User: What stands out at this binding site is a helical tryptophan that the light chain of an antibody Fv covers. The target is a tetratricopeptide repeat protein from Nannocystis pusilla, and I have both sequences.
Target: MFELYVMHARGIGCPEDQELALAWCRRGAEAGNLRAMGNLGGFYATGSGVERDPALALAWYERAAQAGHGRSAATLGTMYATGDCVPRSPERAREWFRAAEALDFDWREMAEAVELDPDEWEADAGDGAPSEG
Starting binder, heavy then light: VH: EVQLQESGPSLVKPSQTLSLTCSVTGDSVTSDSWSWIRKFPGNKLEYMGYIRYNGKTYYHPSLKSRISITRDTSKNQYYLQLNSVTTEDTATYYCASIEDIVWGAGTTVTVSS VL: DIVLTQSPATLSVTPGDSVSLSCRASQSVMFLLHWYQQKSHESPRLLIKYATNRESGIPSRFSGSGSGTDFTLSINSVETEDFGMYFCQQDYSRPLTFGGGTKLEIK

A model of the two together, with the target as the first chain:
């Protein structure tokens, strides 16, 4: 299901393919496909193929993260850190970055891509516990 | 289908080193993160530490001075070493995978004179 | 360390009863809370991952709810095979910690 979305989104550049890509992405997201959930969040966050809807973007990213999708957790971290789609909240951003790390996703590279200094955004900057790799 | 099996001594004297082996089948020891967990008498569970797919380790702070978790990719095994044991270390020791969340059967270790 | 407090310590029930087991965290762990079952002479078995996600092969009578600091494991219509120990575990913050357990036993 998600692979059909990718084929329609990337292989054919007509407007009908974009509608088909969104429809397949929505079906995949509703069936629990983690990438489709995250991508659907992105469509609502940017208004790509749908009317922009920050609340739905947030909801889909949160569902994806809770289902185990680390990239969506990191995305939520950057959204709260920068105030994209949501009011800026450094506290919630740090919580989501920690969740991304617990989900084994390298949130630090994503933070750098949006010009955040990952060292300033560590949730427990004073935590002296050793890294466990 | 991942399977884990602990092996090692069932009795260790105080001040000695406890050494346990976890044999992994059905997956490569480099494909997951692998943990040691122990259950004390009275049903208290403690997450002792783990070794990640890339070889980096995490240890519970209360154990950090005396614990070591290592692996041998050629034997597809990973190991627990706990130095300077006391009777407080008497427990059932489990190896477990983190991502697949599969536990071994457990091995009971008694620390006694 | 994040302390997970499970209550009650013991639940005595008759097969067919529905029950709820509580796990309260000393600080928020978001959704990063898991539930395990351990029967006598067996290793722990994962029931619920990420607060609400039932693992494959786990009967639908098991469900998880909650987020942040308050979590619940619900068993709808307890069966005789369900008696044993139940533990919650968080992986939000190091060190990773377990709750003290709830014993589900036959009345």
């Amino acid at each position: 299901m998600f692979e059909l979305y990718v084929m329609h989104a990337r292989g054919i550049g007509c407007p009908e393919d974009q509608e088909l890509a969104l429809a397949w992405c929505r079906r995949g997201a509703e069936a629990g496909n983690l990438r489709a959930m995250g991508n659907l969040g992105g469509f609502y966050a940017t208004g790509s193929g749908v009317e922009r809807d920050p609340a739905l973007a947030l909801a889909w990213y949160e569902r994806a993260a809770q289902a185990g999708h680390g990239r969506s957790a990191a995305t939520l971290g950057t959204m709260y850190a920068t105030g994209d789609c949501v009011p800026r909240s450094p506290e919630r951003a740090r919580e989501w970055f920690r969740a991304a790390e617990a989900l084994d996703f390298d949130w630090r590279e994503m933070a750098e891509a949006v010009e955040l200094d990952p060292d300033e955004w560590e949730a427990d900057a004073g935590d002296g516990a050793p890294s466990e790799g | 289908e991942v399977q884990l099996q602990e092996s090692g001594p069932s009795l260790v004297k105080p001040s000695q080193t406890l050494s346990l082996t976890c044999s992994v089948t059905g997956d490569s020891v480099t494909s997951d993160s692998w943990s040691w967990i122990r259950k004390f008498p009275g049903n208290k569970l403690e997450y002792m530490g783990y070794i990640r797919y890339n070889g980096k380790t995490y240890y519970h702070p209360s154990l950090k001075s005396r614990i070591s978790i290592t692996r041998d990719t050629s034997k597809n095994q990973y190991y627990l070493q706990l130095n300077s044991v006391t009777t407080e270390d008497t427990a059932t020791y489990y190896c477990a995978s983190i991502e697949d969340i599969v536990w071994g059967a457990g091995t009971t270790v008694t620390v006694s004179s | 360390d994040i302390v997970l407090t499970q209550s009650p310590a013991t639940l005595s029930v008759t097969p067919g009863d529905s029950v709820s087991l509580s796990c309260r965290a000393s600080q928020s762990v978001m959704f990063l809370l898991h539930w395990y079952q351990q029967k006598s002479h067996e290793s722990p078995r994962l029931l619920i991952k990420y607060a609400t996600n039932r693992e494959s092969g786990i009967p639908s009578r098991f469900s998880g709810s909650g987020s942040g600091t308050d979590f619940t494991l619900s068993i709808n219509s307890v069966e005789t095979e369900d008696f044993g120990m139940y533990f919650c575990q968080q992986d939000y913050s190091r060190p990773l910690t377990f709750g003290g357990g709830t014993k589900l036993e036959i009345k």
How should I picture the contact?

Model: That tryptophan is the target's Trp96. Light Met30 and Phe31 pack against it, while the heavy chain faces an acidic loop around the target's Asp104. Residues are numbered sequentially along each chain. None of these binders has been made or assayed; the structures and the effects on binding are all predictions.

User: Start with light S93E in CDR-L3. Ser93 only grazes the target's Arg98 and Asp124. Does S93E strengthen the binding of the binder to the target?

Model: No, binding is predicted to get weaker, so the starting design stays the current lead. Glu93 does form a salt bridge with Arg98, but light Tyr50 loses its packing on the target's Ala67. One possible cost is the new negative charge near Asp124, which is also negative.

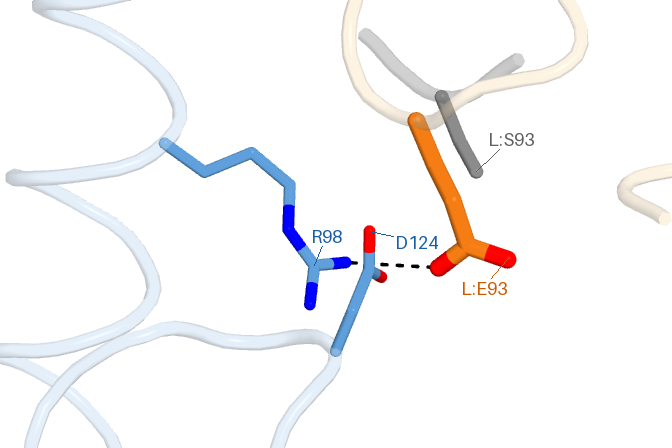
Light S93E beside target residues Arg98 and Asp124, with the old side chain in gray, the new one in orange and the target's residues in blue. The close-ups each come from a single predicted structure, whose polar contacts are dashed; the discussion ignores those that don't recur across predictions.

User: Next, heavy N54S in CDR-H2, where Asn54 has no steady contact with the target. Is this substitution deleterious to binding?

Model: No, it is predicted to be neutral, and the lead is unchanged. Ser54 has no steady contact either, which probably explains the small effect. The modelled pose does shift: light Tyr92 now packs on the target's Glu95 and light Arg94 pairs with its Glu101, while light Tyr50 again loses Ala67.

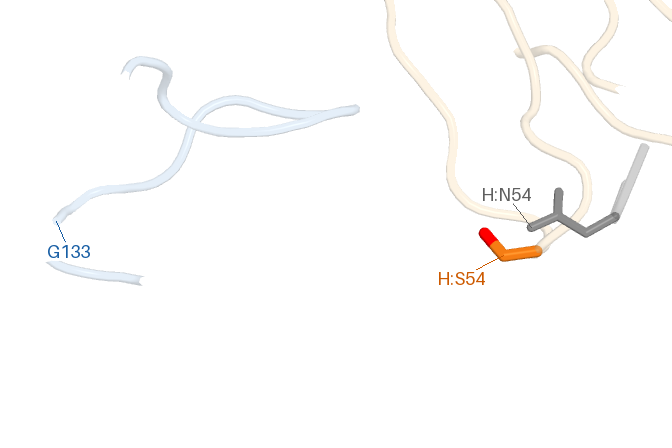
Heavy N54S, shown with target residue Gly133.

User: Two positions along is heavy K56R. Lys56 also lacks a steady contact. Is it true, as my colleague thinks, that this variant binds more poorly than the current lead?

Model: No, it is predicted to bind more strongly, and it becomes the current lead. The contacts don't explain why. Arg56 comes close to the target's Arg108, a like charge that should not help by itself. Light Arg94 gains a salt bridge with Glu101, but the N54S variant had that too, without any predicted benefit.

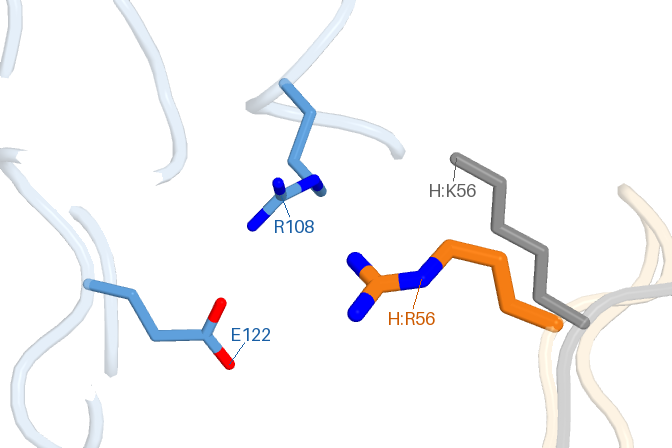
Heavy K56R near target residues Arg108 and Glu122, with the old binder laid onto the new pose.

User: Now light F31H in CDR-L1. Phe31 packs on the target's Ala65, Gln66 and Trp96. Can the F31H variant out-bind the current lead?

Model: No, it is predicted to fall far short, so K56R remains the lead. The model does not settle on a reliable pose for this variant, so its new contacts can't be read. A likely reason is that histidine is smaller and more polar than phenylalanine, and so suits the surface around Trp96 less well.

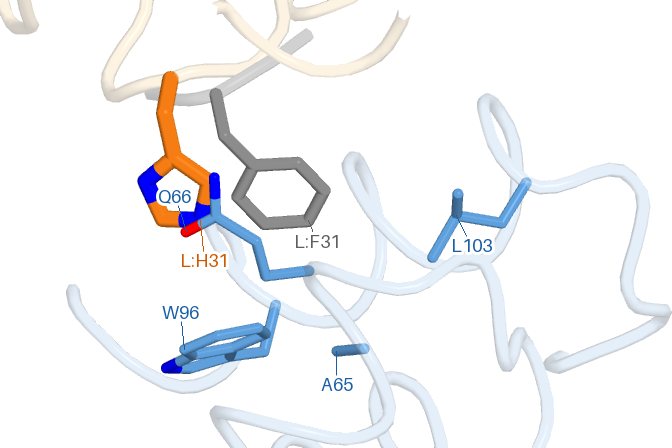
Light F31H laid onto the earlier design's pose, with target residues Ala65, Gln66, Trp96 and Leu103.

User: Back to CDR-H2 for heavy R52K. In the current lead, Arg52 forms salt bridges with the target's Glu101 and Asp104 and packs on Glu101. Would the binder bind better or worse after R52K?

Model: Neither; binding should be similar, and the lead stands. Lys52 keeps the salt bridge with Glu101 but loses the one with Asp104, and heavy Ser33 loses its hydrogen bond to Asp104. The positive charge that both residues carry may be what matters most here.

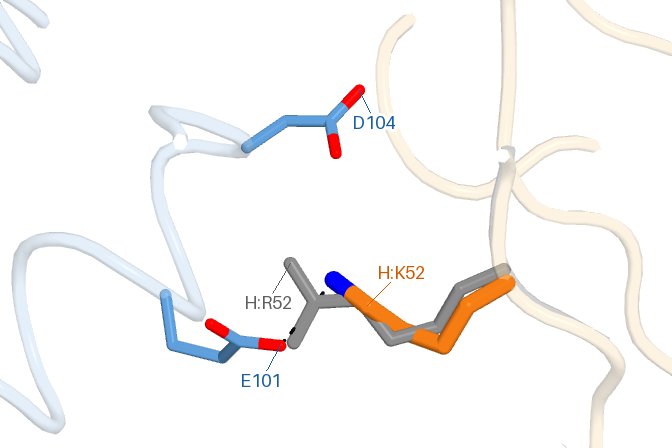
Heavy R52K facing target residues Glu101 and Asp104, with the old binder laid onto the new pose.

User: Light D91L is in CDR-L3. Asp91 has only a marginal contact with the target's Ala102. Does D91L strengthen binding?

Model: Yes, it is predicted to strengthen binding, and this variant is the new lead. Leu91 itself still makes only a light contact with Ala102. Elsewhere, backbone hydrogen bonds appear from light Tyr50 to Gln66 and from light Arg94 to Asp124. Perhaps a nonpolar side chain simply sits more comfortably beside an alanine than a charged one does.

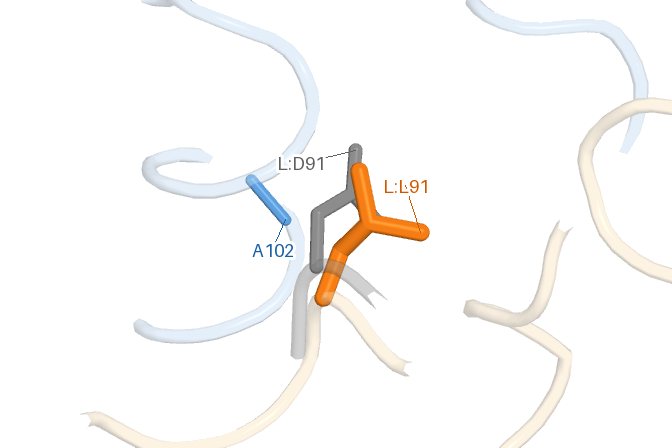
Light D91L next to target residue Ala102.

User: Then heavy Y58S, again in CDR-H2. Tyr58 just reaches the target's Asp127. Is losing that aromatic ring deleterious?

Model: No, the prediction is neutral, and the lead does not change. Ser58 grazes Asp127 much as Tyr58 did. The ring was probably contributing little at this edge of the interface.

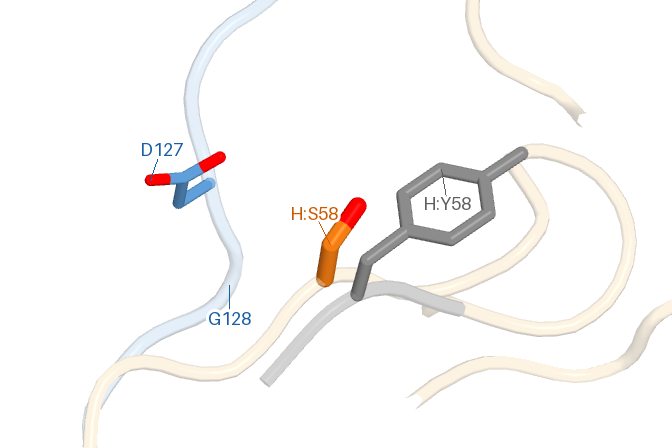
Heavy Y58S, with target residues Asp127 and Gly128.

User: Light Y92D is next to the leucine at 91. Tyr92 packs on the target's Arg98. My colleague expects this variant to bind more poorly than the current lead. Is that true?

Model: Yes, the prediction agrees with your colleague, and the lead is kept. Asp92 gains a salt bridge and a backbone hydrogen bond to Arg98, and heavy Asn54 gains a hydrogen bond to Asp106. Against that, light Met30 loses Ala99, light Leu32 loses Leu103, and light Arg94 loses its backbone bond to Asp124. The small aspartate also lacks tyrosine's broad aromatic face, which may be the larger loss.

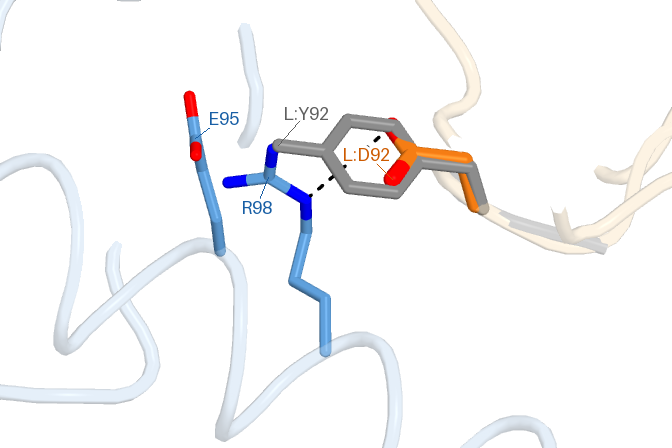
Light Y92D by target residues Glu95 and Arg98.

User: Over to CDR-H3 and heavy E99R. Glu99 sits close to the target's Asp104, negative beside negative. Can E99R out-bind the current lead?

Model: Yes, it is predicted to, and it takes over as the lead. Arg99 forms a salt bridge with Asp104, packs on it, and hydrogen-bonds to its backbone. The likely reason is the reversed charge: a probable repulsion becomes an attraction.

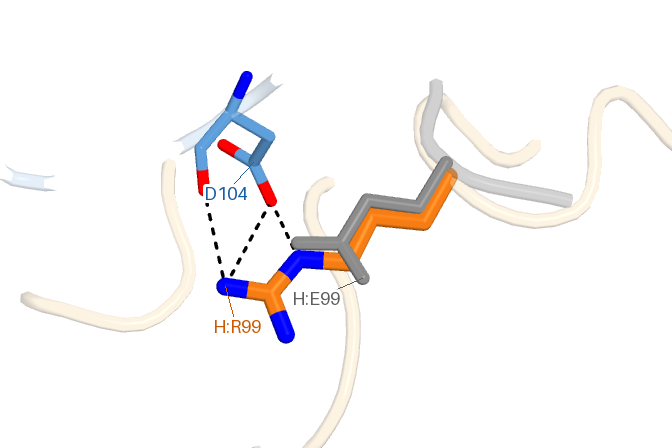
Heavy E99R opposite target residue Asp104.

User: What about light M30Y in CDR-L1? Met30 packs on the target's Glu95, Trp96 and Ala99. Would binding be better or worse?

Model: Worse, by a large margin in the prediction, so the E99R variant stays in the lead. Tyr30 keeps only a slight touch on Glu95, and the packing on Trp96 and Ala99 is gone. Tyrosine is bulkier and more rigid than methionine, so it may not fit the space.

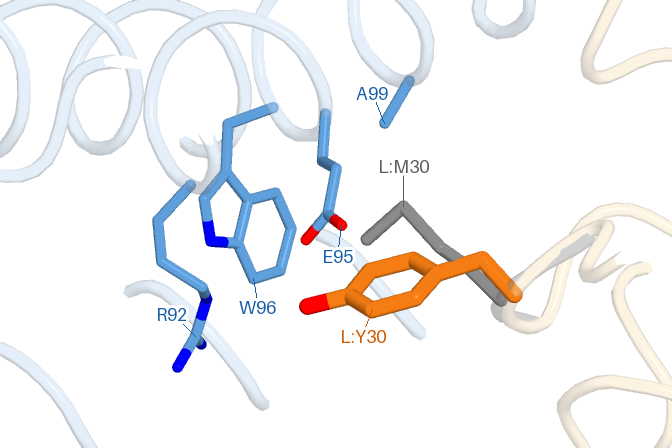
Light M30Y near target residues Arg92, Glu95, Trp96 and Ala99.

User: Heavy T57V is another CDR-H2 substitution. Thr57 lightly touches the target's Ala129 and Ser131. Does it strengthen binding?

Model: No, binding is predicted to stay about the same, and the lead holds. Val57 lightly touches Gly128 instead. One weak contact replaces another, which fits the lack of a clear effect.

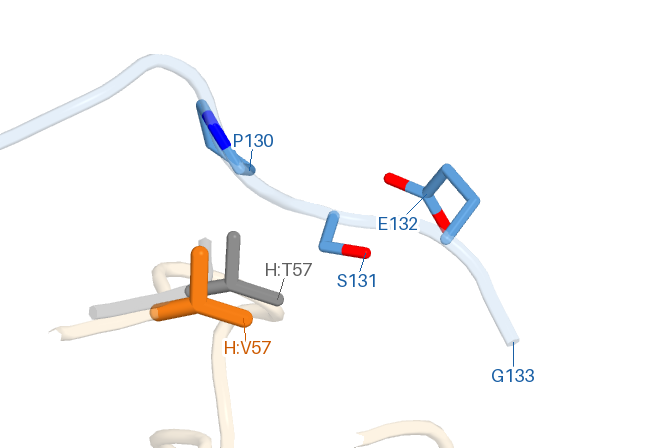
Heavy T57V, with target residues Pro130, Ser131, Glu132 and Gly133.

User: In CDR-H1, heavy Ser33 hydrogen-bonds to the target's Asp104. Is S33F deleterious?

Model: Yes, strongly so by prediction, and the lead is unchanged. Phe33 packs on Asp104, but its side chain cannot replace the hydrogen bond. The pose also shifts: heavy Tyr53 loses its packing on Asp104 and its hydrogen bond to the backbone of Asp106, heavy Asp32 is no longer close to Asp104, and light Phe31 gains packing on Leu103.

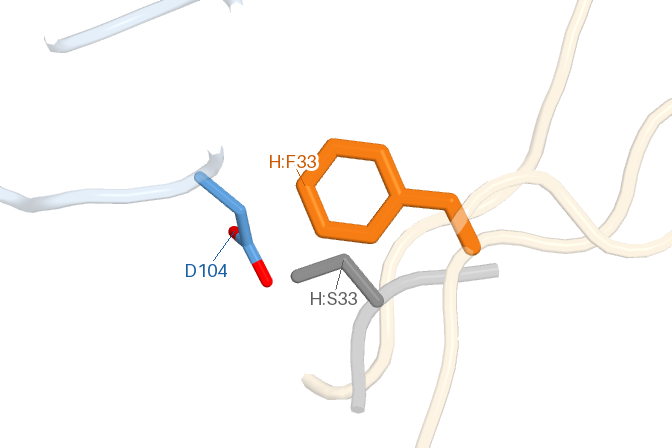
Heavy S33F at target residue Asp104.

User: Light Y50M is in CDR-L2. Tyr50 packs on the target's Gly68 and Leu103, and its backbone hydrogen-bonds to Gln66. My colleague thinks this variant, too, binds more poorly than the current lead. Do you agree?

Model: I do; weaker binding is predicted, and the lead stays put. Met50 keeps the backbone bond and the packing on Leu103 but loses Gly68. Methionine lacks tyrosine's aromatic ring, and that missing surface probably accounts for some of the loss.

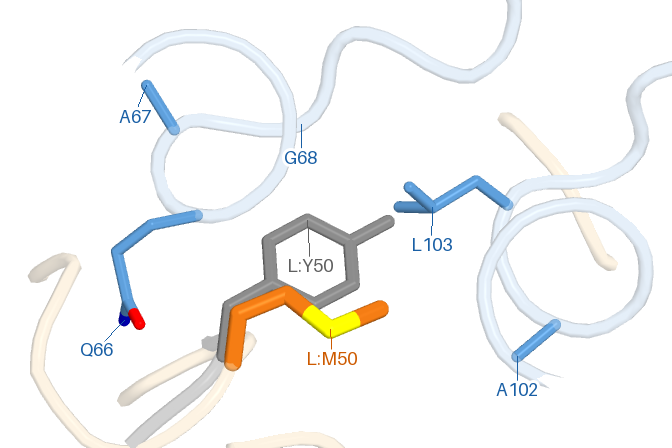
Light Y50M among target residues Gln66, Ala67, Gly68, Ala102 and Leu103.

User: Return to heavy Ser33 and its hydrogen bond to Asp104. Can S33E out-bind the current lead?

Model: No, it is predicted to fall short, and the lead remains. Glu33 places a negative charge close to Asp104, so repulsion is a plausible cause. The changes elsewhere match those of S33F, including the loss of both heavy Tyr53 contacts.

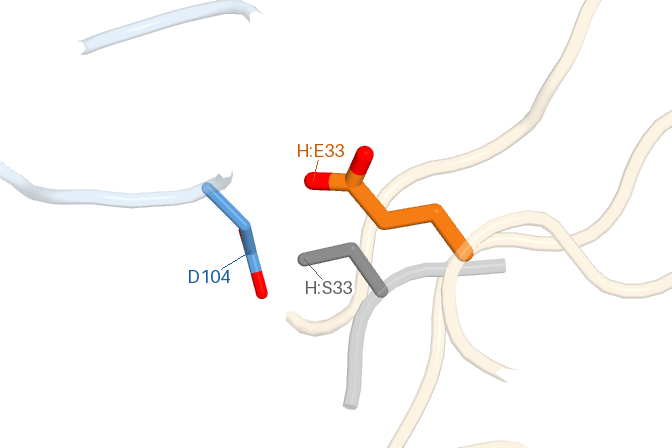
Heavy S33E at target residue Asp104.

User: And light M30R, at the methionine that packs on Glu95, Trp96 and Ala99? Better or worse?

Model: Worse, according to the prediction, so the lead is not replaced. Arg30 still packs on Trp96 and hydrogen-bonds to the backbone of Glu95, but it loses Ala99. Heavy Gly55 gains a backbone bond to Ser131, while light Tyr50 loses its own to Gln66. A charged side chain probably suits this largely nonpolar spot less well than methionine.

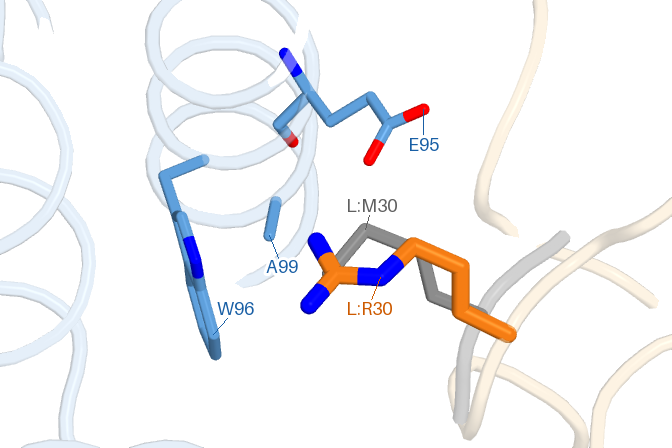
Light M30R with target residues Glu95, Trp96 and Ala99.

User: Which design is the overall best, then?

Model: The one carrying heavy K56R, light D91L and heavy E99R. It is predicted to bind far better than the starting design.
Final binder, heavy then light: VH: EVQLQESGPSLVKPSQTLSLTCSVTGDSVTSDSWSWIRKFPGNKLEYMGYIRYNGRTYYHPSLKSRISITRDTSKNQYYLQLNSVTTEDTATYYCASIRDIVWGAGTTVTVSS VL: DIVLTQSPATLSVTPGDSVSLSCRASQSVMFLLHWYQQKSHESPRLLIKYATNRESGIPSRFSGSGSGTDFTLSINSVETEDFGMYFCQQLYSRPLTFGGGTKLEIK

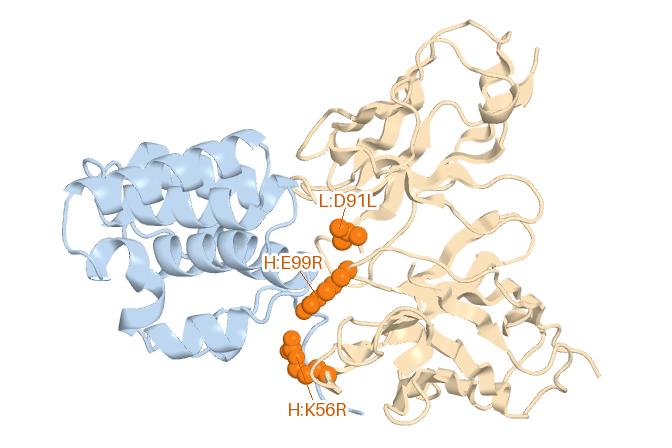
The whole final complex, with the target in pale blue, the binder in pale orange and the side chains that differ from the start as orange spheres.

User: So what does this target want from a binder?

Model: The predictions favor two different surfaces. Against the helices around Trp96, the light chain should keep methionine at 30, phenylalanine at 31 and tyrosine at 50. Tyrosine or arginine at 30, histidine at 31 and methionine at 50 are all predicted to cost binding. Light Leu32 packs there too, though no substitution tests it.

Against the acidic residues Glu101 and Asp104, the heavy chain should offer positive charge: arginine at 99, and arginine or lysine at 52. Heavy 33 does best as serine, since both a bulky phenylalanine and a negative glutamate are predicted to hurt. Light Arg94 also pairs with acidic residues, Glu101 and Asp127, but it is never varied.

In CDR-L3, keep tyrosine at 92 and avoid new acids at 92 or 93; a salt bridge with Arg98 does not rescue either one in the predictions. Leucine is favored over aspartate at 91. Heavy 54, 57 and 58 tolerate the changes tried, so they offer little leverage. Arginine is favored at heavy 56, but the contacts give no clear reason, so treat that as an observation and not a rule.